Student: The target is a helix-turn-helix domain-containing protein from Micrococcaceae: MLGVNALRTSILRYLALHPEGATSGAIGRDLDVDYRTVWRYLKEIETQGGVTSEQAEGKGQSDRWRVYKLNVDAREEAIQTYLKFLRGS
The starting nanobody, numbered straight along its chain, is: QVQLQESGGGLVQAGGSLRLTCALSERIDSSYIVGWFRQPPGKEREFVASLFELLGRIHYTDSVKGRFTISRDNAENTLYLQMNSLKTEDTAVYYCAAKRYRGSPGPDSPIYWGQGTQVTVSS

Computed backbone of the complex, before any changes:
Amino acid sequence: MLGVNALRTSILRYLALHPEGATSGAIGRDLDVDYRTVWRYLKEIETQGGVTSEQAEGKGQSDRWRVYKLNVDAREEAIQTYLKFLRGS
Amino acid sequence: QVQLQESGGGLVQAGGSLRLTCALSERIDSSYIVGWFRQPPGKEREFVASLFELLGRIHYTDSVKGRFTISRDNAENTLYLQMNSLKTEDTAVYYCAAKRYRGSPGPDSPIYWGQGTQVTVSS
Repeated sequence: MLGVNALRTSILRYLALHPEGATSGAIGRDLDVDYRTVWRYLKEIETQGGVTSEQAEGKGQSDRWRVYKLNVDAREEAIQTYLKFLRGS
Repeated sequence: QVQLQESGGGLVQAGGSLRLTCALSERIDSSYIVGWFRQPPGKEREFVASLFELLGRIHYTDSVKGRFTISRDNAENTLYLQMNSLKTEDTAVYYCAAKRYRGSPGPDSPIYWGQGTQVTVSS
């Protein structure tokens, strides 16, 4: 698709299939993409409300252990907003 | 407030191609739904194409599928509509449009509209 970031879409699709969540490392390994690149997209998506994350218990300073999940309620709201746009409202 | 300005319209023969461009006044991110609408002569404005990068969604009205392609260039802050195999029924004023998804409760965001660019397809 022209103008659509394929990696961003793949990350979101991955999280849709893993409701328990995943770290940037896990996503990177499964998608064969550098985890730092995955992490940057996840931070952007989180800022926009598309995912939530929580720090794994332990040495609580490392972002590599952060677990990301789709924000199911925000995703549904995003779909409804998109449907309104299609209708011109 | 996002301001949008279309360009690239004009007169073209049926079967021809045009590329519409929409310049946005400020950088927008993947939380914006962007798209194109058109208003044929004597008719109400109708949906043509949309792109919502946050959800990985692209949608086209049935009459333009396979002929039109929406895309955006985030570095240039620009939205495009590539129109191929144009038909006389594609004659309309074309508007680019943007709507913000905020991800939180609150008032519904309005659609920000461009001023429109005329596309005329002659037989």

Tutor: Every structure and change in binding here is predicted rather than measured.

Student: The first round makes G56P in CDR2 and Y101F in CDR3. Gly56 grazes target Thr9, while Tyr101 hydrogen-bonds to the target's Ala74 backbone and lies against Glu77, Ala78 and Thr81. Can I order these without worrying about losing binding?

Tutor: Yes, predicted binding improves, so both carry forward. Pro56 rests on target Thr9, and Phe101 touches the same helical patch without the hydrogen bond. Proline may steady its loop, and the hydroxyl seems dispensable, but neither mutation can take sole credit.

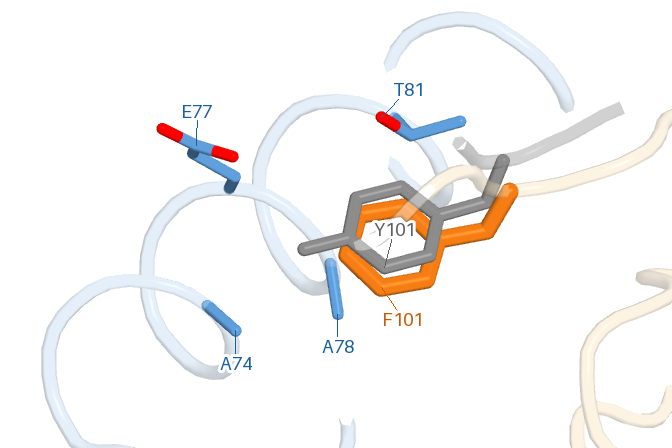
Y101F, with the old side chain gray, the new one orange, and target Ala74, Glu77, Ala78 and Thr81 blue. In every panel, a dashed line is a polar contact in that particular model; the text follows the consensus of the predictions, so the two can differ.

Student: Leu54 in CDR2 touches target Leu12. What is your best estimate: does L54W strengthen, weaken or preserve binding?

Tutor: It strengthens it greatly, by this estimate, and is kept. Trp54 spreads across target Gly50, Ala74, Arg75 and Ala78 and hydrogen-bonds to the Gln48 backbone. The binder's backbone at 53 and 54 also bonds to target Arg8. The broad indole probably suits a surface of small residues, while offering a hydrogen-bond donor that leucine's side chain lacks.

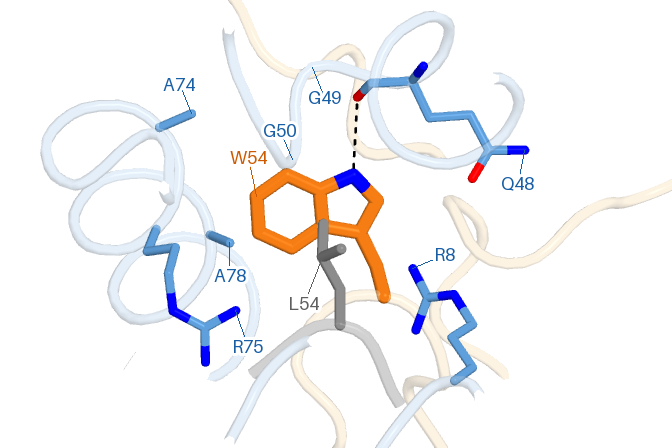
L54W among target Arg8, Gln48, Gly50, Ala74, Arg75 and Ala78.

Student: Ser30 in CDR1 hydrogen-bonds to target Gln48, and Gly103 in CDR3 skims target Gln48 and Ala74. Do S30E and G103P undermine the best design so far?

Tutor: No, they build on it, improving predicted binding, and both stay. Glu30 keeps the bond and reaches target Arg8, while Pro103 meets target Gly49. An acid near arginine and a stiffer loop could each help, though their effects cannot be separated.

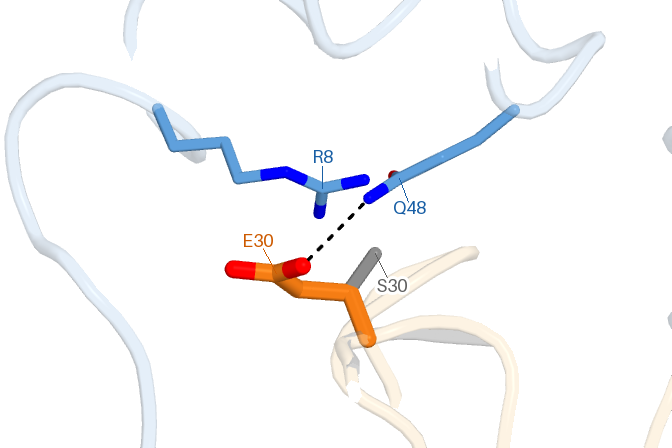
S30E beside target Arg8 and Gln48.

Student: Glu53 in CDR2 bonds through its backbone to target Arg8, and Ala98 in CDR3 hardly reaches target Phe85. Is E53N with A98I harmful or helpful?

Tutor: Harmful, the prediction suggests, so both are dropped. The contacts at both positions are unchanged and do not explain it. Losing a negative charge near target Arg8, or crowding the loop base with isoleucine, might be responsible.

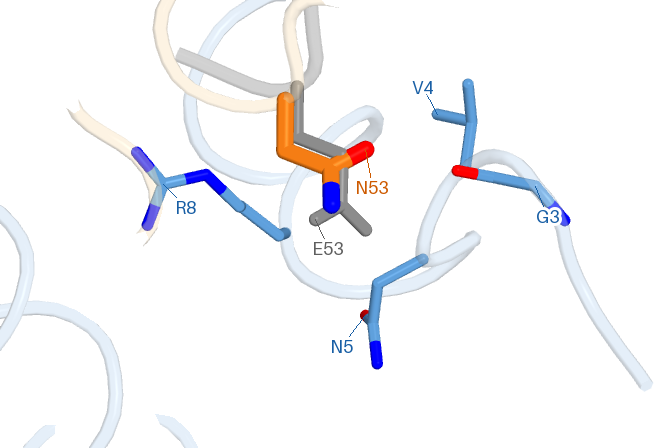
E53N near target Gly3, Val4, Asn5 and Arg8.

Student: Asp29 in CDR1 only brushes target Gln48, as Ser104 in CDR3 does target Glu77. Can I safely order D29E with S104I?

Tutor: No, predicted binding drops sharply, and neither is kept. Glu29 hydrogen-bonds to target Asn5, and Ile104 merely skirts target Gln48 and Gly50. Meanwhile, binder Glu30 leaves target Arg8, and binder Leu55 loses its backbone bond to target Arg75. These peripheral changes may shift how the binder sits.

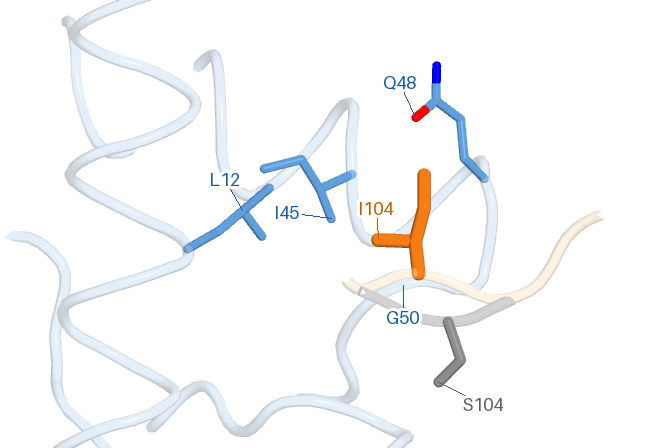
S104I, with the old binder laid onto the new pose, near target Leu12, Ile45, Gln48 and Gly50.

Student: Besides that backbone bond, Leu55 in CDR2 nestles against target Ala78, Ile79 and Tyr82. Would you estimate that L55N strengthens, weakens or preserves binding?

Tutor: It weakens it greatly, by this estimate, so leucine stays. Asn55 hydrogen-bonds to target Arg75 and touches Ala78, but gives up Ile79 and Tyr82. A polar amide probably suits this greasy patch poorly, and a new bond from binder His59 to target Tyr82 does not compensate.

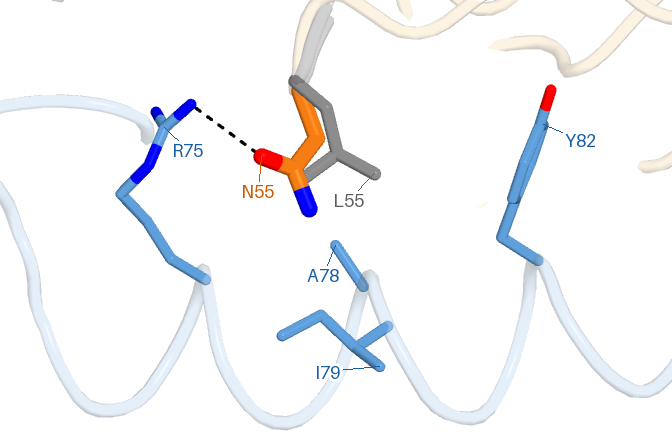
L55N against target Arg75, Ala78, Ile79 and Tyr82.

Student: Trp54 spans the target's Gly49–Gly50 loop and the helix around Ala74, while Ala97 in CDR3 touches target Phe85. Do W54M and A97W undermine the best design so far?

Tutor: Yes, severely in the prediction, and both are discarded. No reliable bound arrangement emerges, so the new contacts are unknown. Methionine may cover too little surface, or tryptophan may not fit where alanine does.

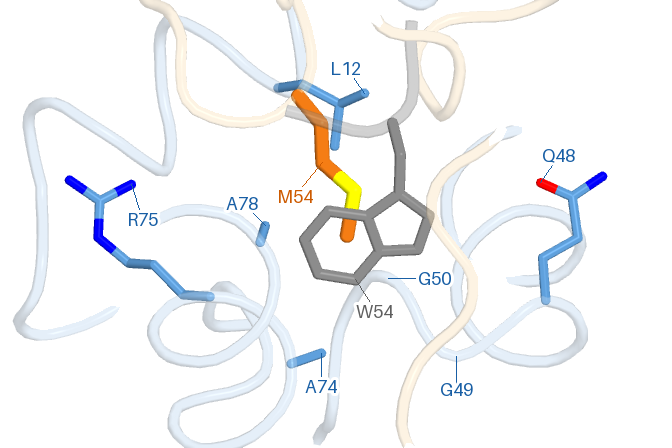
W54M with target Gln48, Gly49, Gly50, Ala74, Arg75 and Ala78.

Student: In CDR3, Arg102 grazes target Glu77, and Asp108 forms a salt bridge with target Lys84. Is R102E with D108R harmful or helpful?

Tutor: Neither, apparently: predicted binding is about the same, and the pair is not adopted. Glu102 finds no lasting partner, while Arg108 pairs with target Glu77. The helix offers both charges, so one salt bridge may substitute for the other.

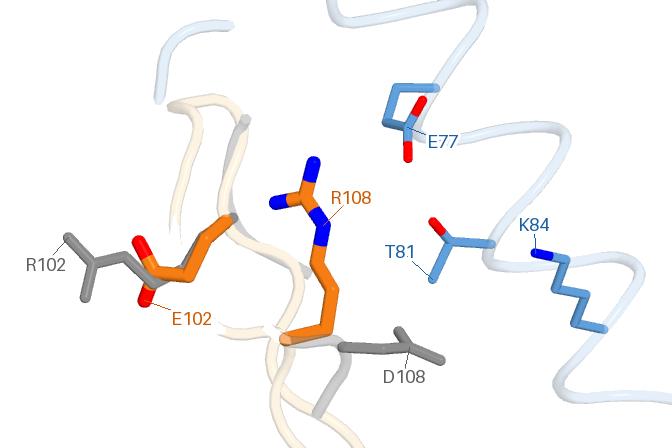
D108R and R102E near target Glu77, Thr81 and Lys84.

Student: Phe52 in CDR2 leans on target Ala78 and Tyr82, and Ile111 in CDR3 on target Phe85, Gly88 and Ser89. Can I order F52L with I111L without risking binding?

Tutor: No, binding is expected to drop, so neither stays. Leu111 keeps the same partners, but Leu52 loses target Ala78, and binder Trp54 and Leu55 lose target Gly49 and Tyr82, respectively. The missing ring seems the likelier cause, though it is not tested alone.

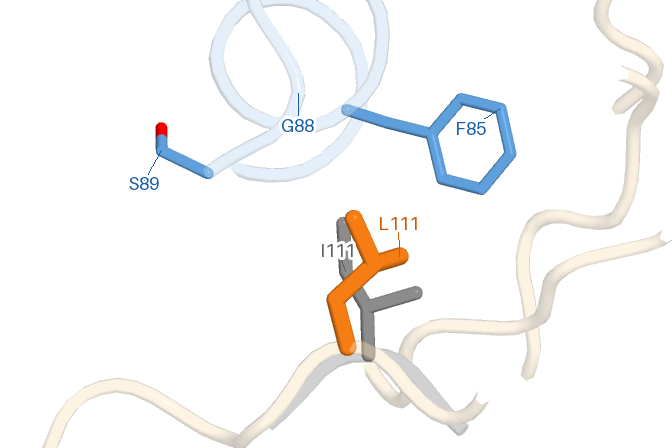
I111L, with the old binder laid onto the new pose, beside target Phe85, Gly88 and Ser89.

Student: Binder Ala98 and Arg102 make only glancing contact with target Phe85 and Glu77, respectively. What is your estimate for A98V with R102H?

Tutor: Binding is preserved, by this estimate, and the best design so far stands. Val98 still scarcely meets target Phe85, and His102 has no consistent contact. Both side chains probably contribute little directly.

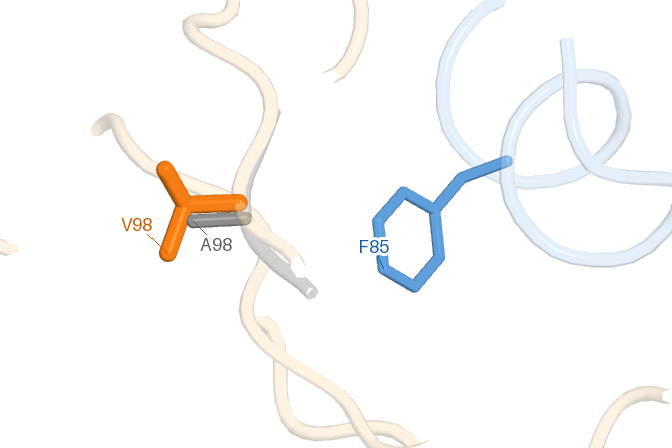
A98V near target Phe85.

Student: Binder Trp54 bonds to the target's Gln48 backbone and covers the neighboring patch, while binder Ser104 skims target Glu77. Do W54L and S104G undermine that arrangement?

Tutor: Yes, predicted binding falls steeply, and both are rejected. Leu54 touches only target Gln48, and binder Leu51, Pro56 and Pro103 lose contacts too. Gly104 gains a backbone bond to target Glu77, but losing the indole plausibly outweighs it.

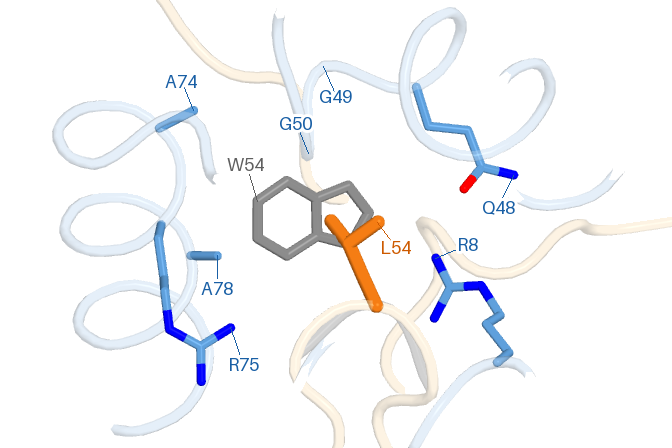
W54L among target Arg8, Gln48, Gly49, Gly50, Ala74 and Arg75.

Student: Binder Asp108 pairs with target Lys84. Is D108E harmful or helpful?

Tutor: Neither, as modelled, so aspartate remains. Glu108 makes the same salt bridge, probably because the flexible lysine accommodates a longer acid.

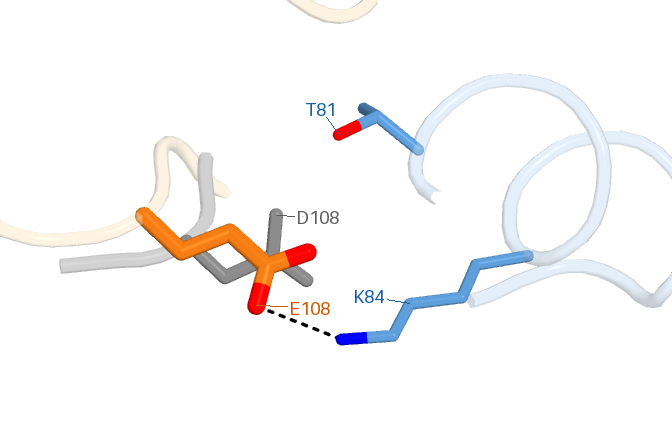
D108E beside target Thr81 and Lys84.

Student: Lys99 in CDR3 lies along target Thr81 and Phe85 and hydrogen-bonds to the Ser89 backbone. Can I order K99R without worry?

Tutor: Yes, binding is predicted to hold steady, though lysine is retained. Arg99 loses target Thr81 but keeps the other interactions. Either long, positive side chain seems able to reach past the ring to the backbone.

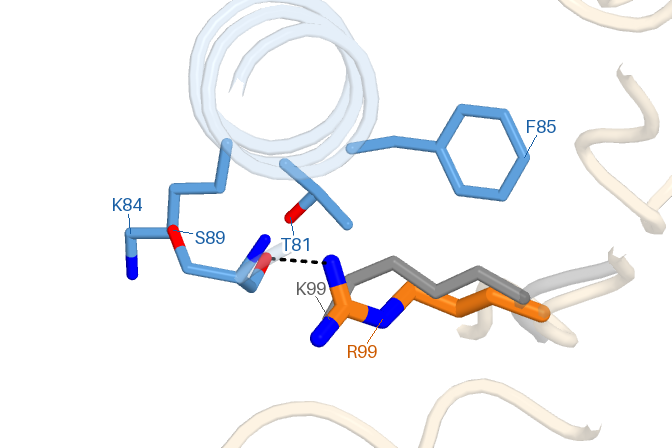
K99R with target Thr81, Lys84, Phe85 and Ser89.

Student: Binder Phe52 contacts target Ala78 and Tyr82, and binder Phe101 contacts target Glu77, Ala78 and Thr81. Do you expect F52W with F101Y to strengthen, weaken or preserve binding?

Tutor: Weaken it greatly, by this estimate, so both phenylalanines stay. The new rings keep those partners, and Tyr101 adds hydrogen bonds to target Glu77 and the Ala74 backbone. However, binder Leu55 loses target Ala78. Trp52 may crowd its loop, or burying the hydroxyl may cost more than its bonds return.

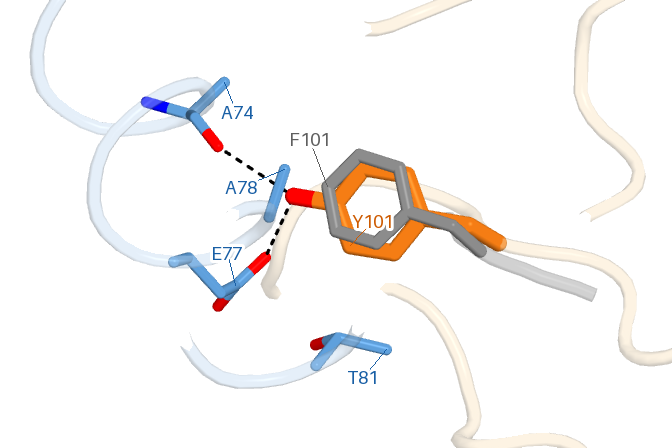
F101Y against target Ala74, Glu77, Ala78 and Thr81.

Student: Does W54L alone, replacing the ring that links target Gln48, Gly49 and Gly50 with Ala74, Arg75 and Ala78, undermine the best design so far?

Tutor: Yes, the predicted loss is large, and tryptophan stays. Leu54 only brushes target Leu12 and Ala78. Binder Glu30 and Glu53 trade their hydrogen bonds for other polar contacts without rescuing it. This round isolates the value of Trp54, which likely comes from its breadth and its bond to the target backbone.

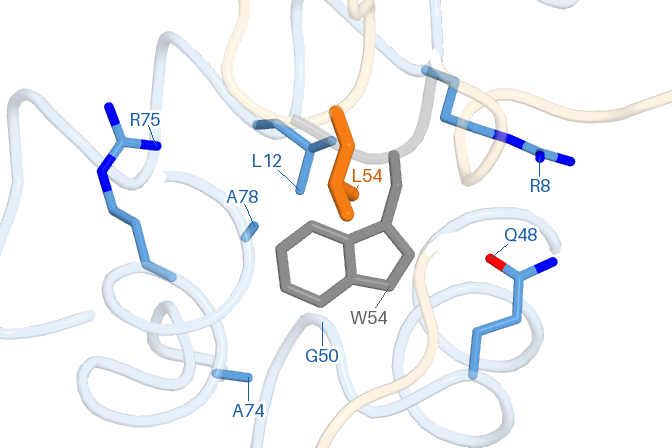
W54L near target Leu12, Gln48, Gly50, Ala74, Arg75 and Ala78.

Student: In CDR1, Ile33 sits against target Thr81, Tyr82 and Phe85, and Gly35 just reaches that same Phe85. Is I33Y with G35V harmful or helpful?

Tutor: Very harmful, the prediction suggests, and neither is kept. The binder has no dependable placement, so contacts cannot explain the loss. Both mutations add bulk, which may leave too little room for the target helix.

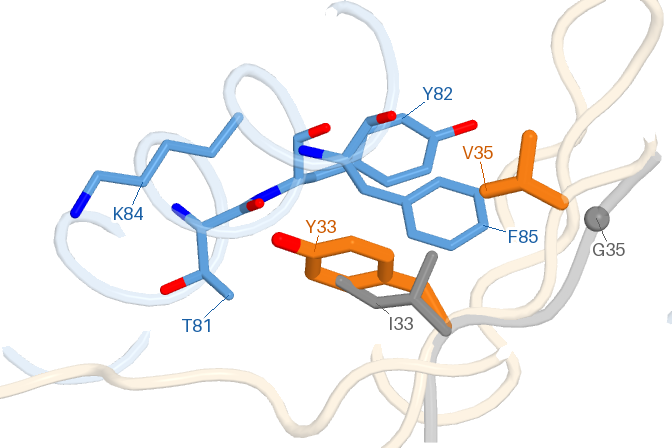
I33Y and G35V, with the variant laid onto the earlier design's pose, by target Thr81, Tyr82, Lys84 and Phe85.

Student: Which design comes out best overall?

Tutor: The one carrying S30E, L54W, G56P, Y101F and G103P, with a confidently modelled interface and far better predicted binding than the start: QVQLQESGGGLVQAGGSLRLTCALSERIDESYIVGWFRQPPGKEREFVASLFEWLPRIHYTDSVKGRFTISRDNAENTLYLQMNSLKTEDTAVYYCAAKRFRPSPGPDSPIYWGQGTQVTVSS

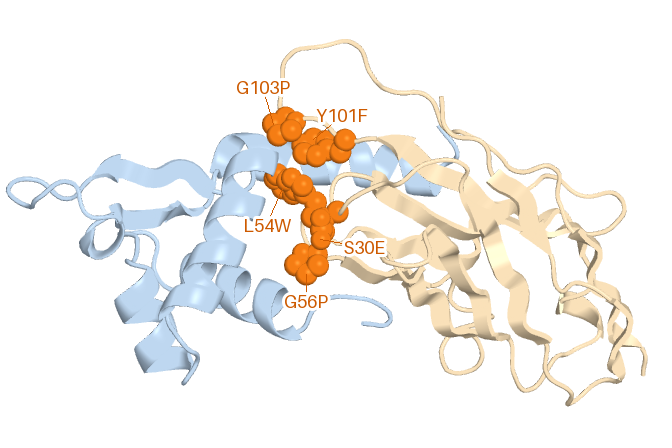
The whole final complex, with the target pale blue, the binder pale orange and the side chains that differ from the start as orange spheres.

Student: What does this target want from a binder?

Tutor: The predictions favor close-fitting, largely hydrophobic cover along the target helix from Ala74 to Leu86. The clearest evidence is in CDR2: tryptophan at 54 to join that helix to the target's Gly49–Gly50 loop, and nonpolar leucine at 55 against target Ala78, Ile79 and Tyr82. Phenylalanines at binder 52 and 101, prolines at 56 and 103, and glutamate at 30 are also favored, though only through paired mutations.

Binder Ile33, Ala97, Ile111 and framework Phe37 surround target Phe85. Nearby, binder position 99 accepts lysine or arginine, and 108 accepts either acid opposite target Lys84.

The predictions argue against shrinking binder 54 or making 55 polar and, less certainly, against resizing 52 or adding bulk at 33, 35 and 97. They also disfavor gaining a hydrogen bond at the expense of existing packing.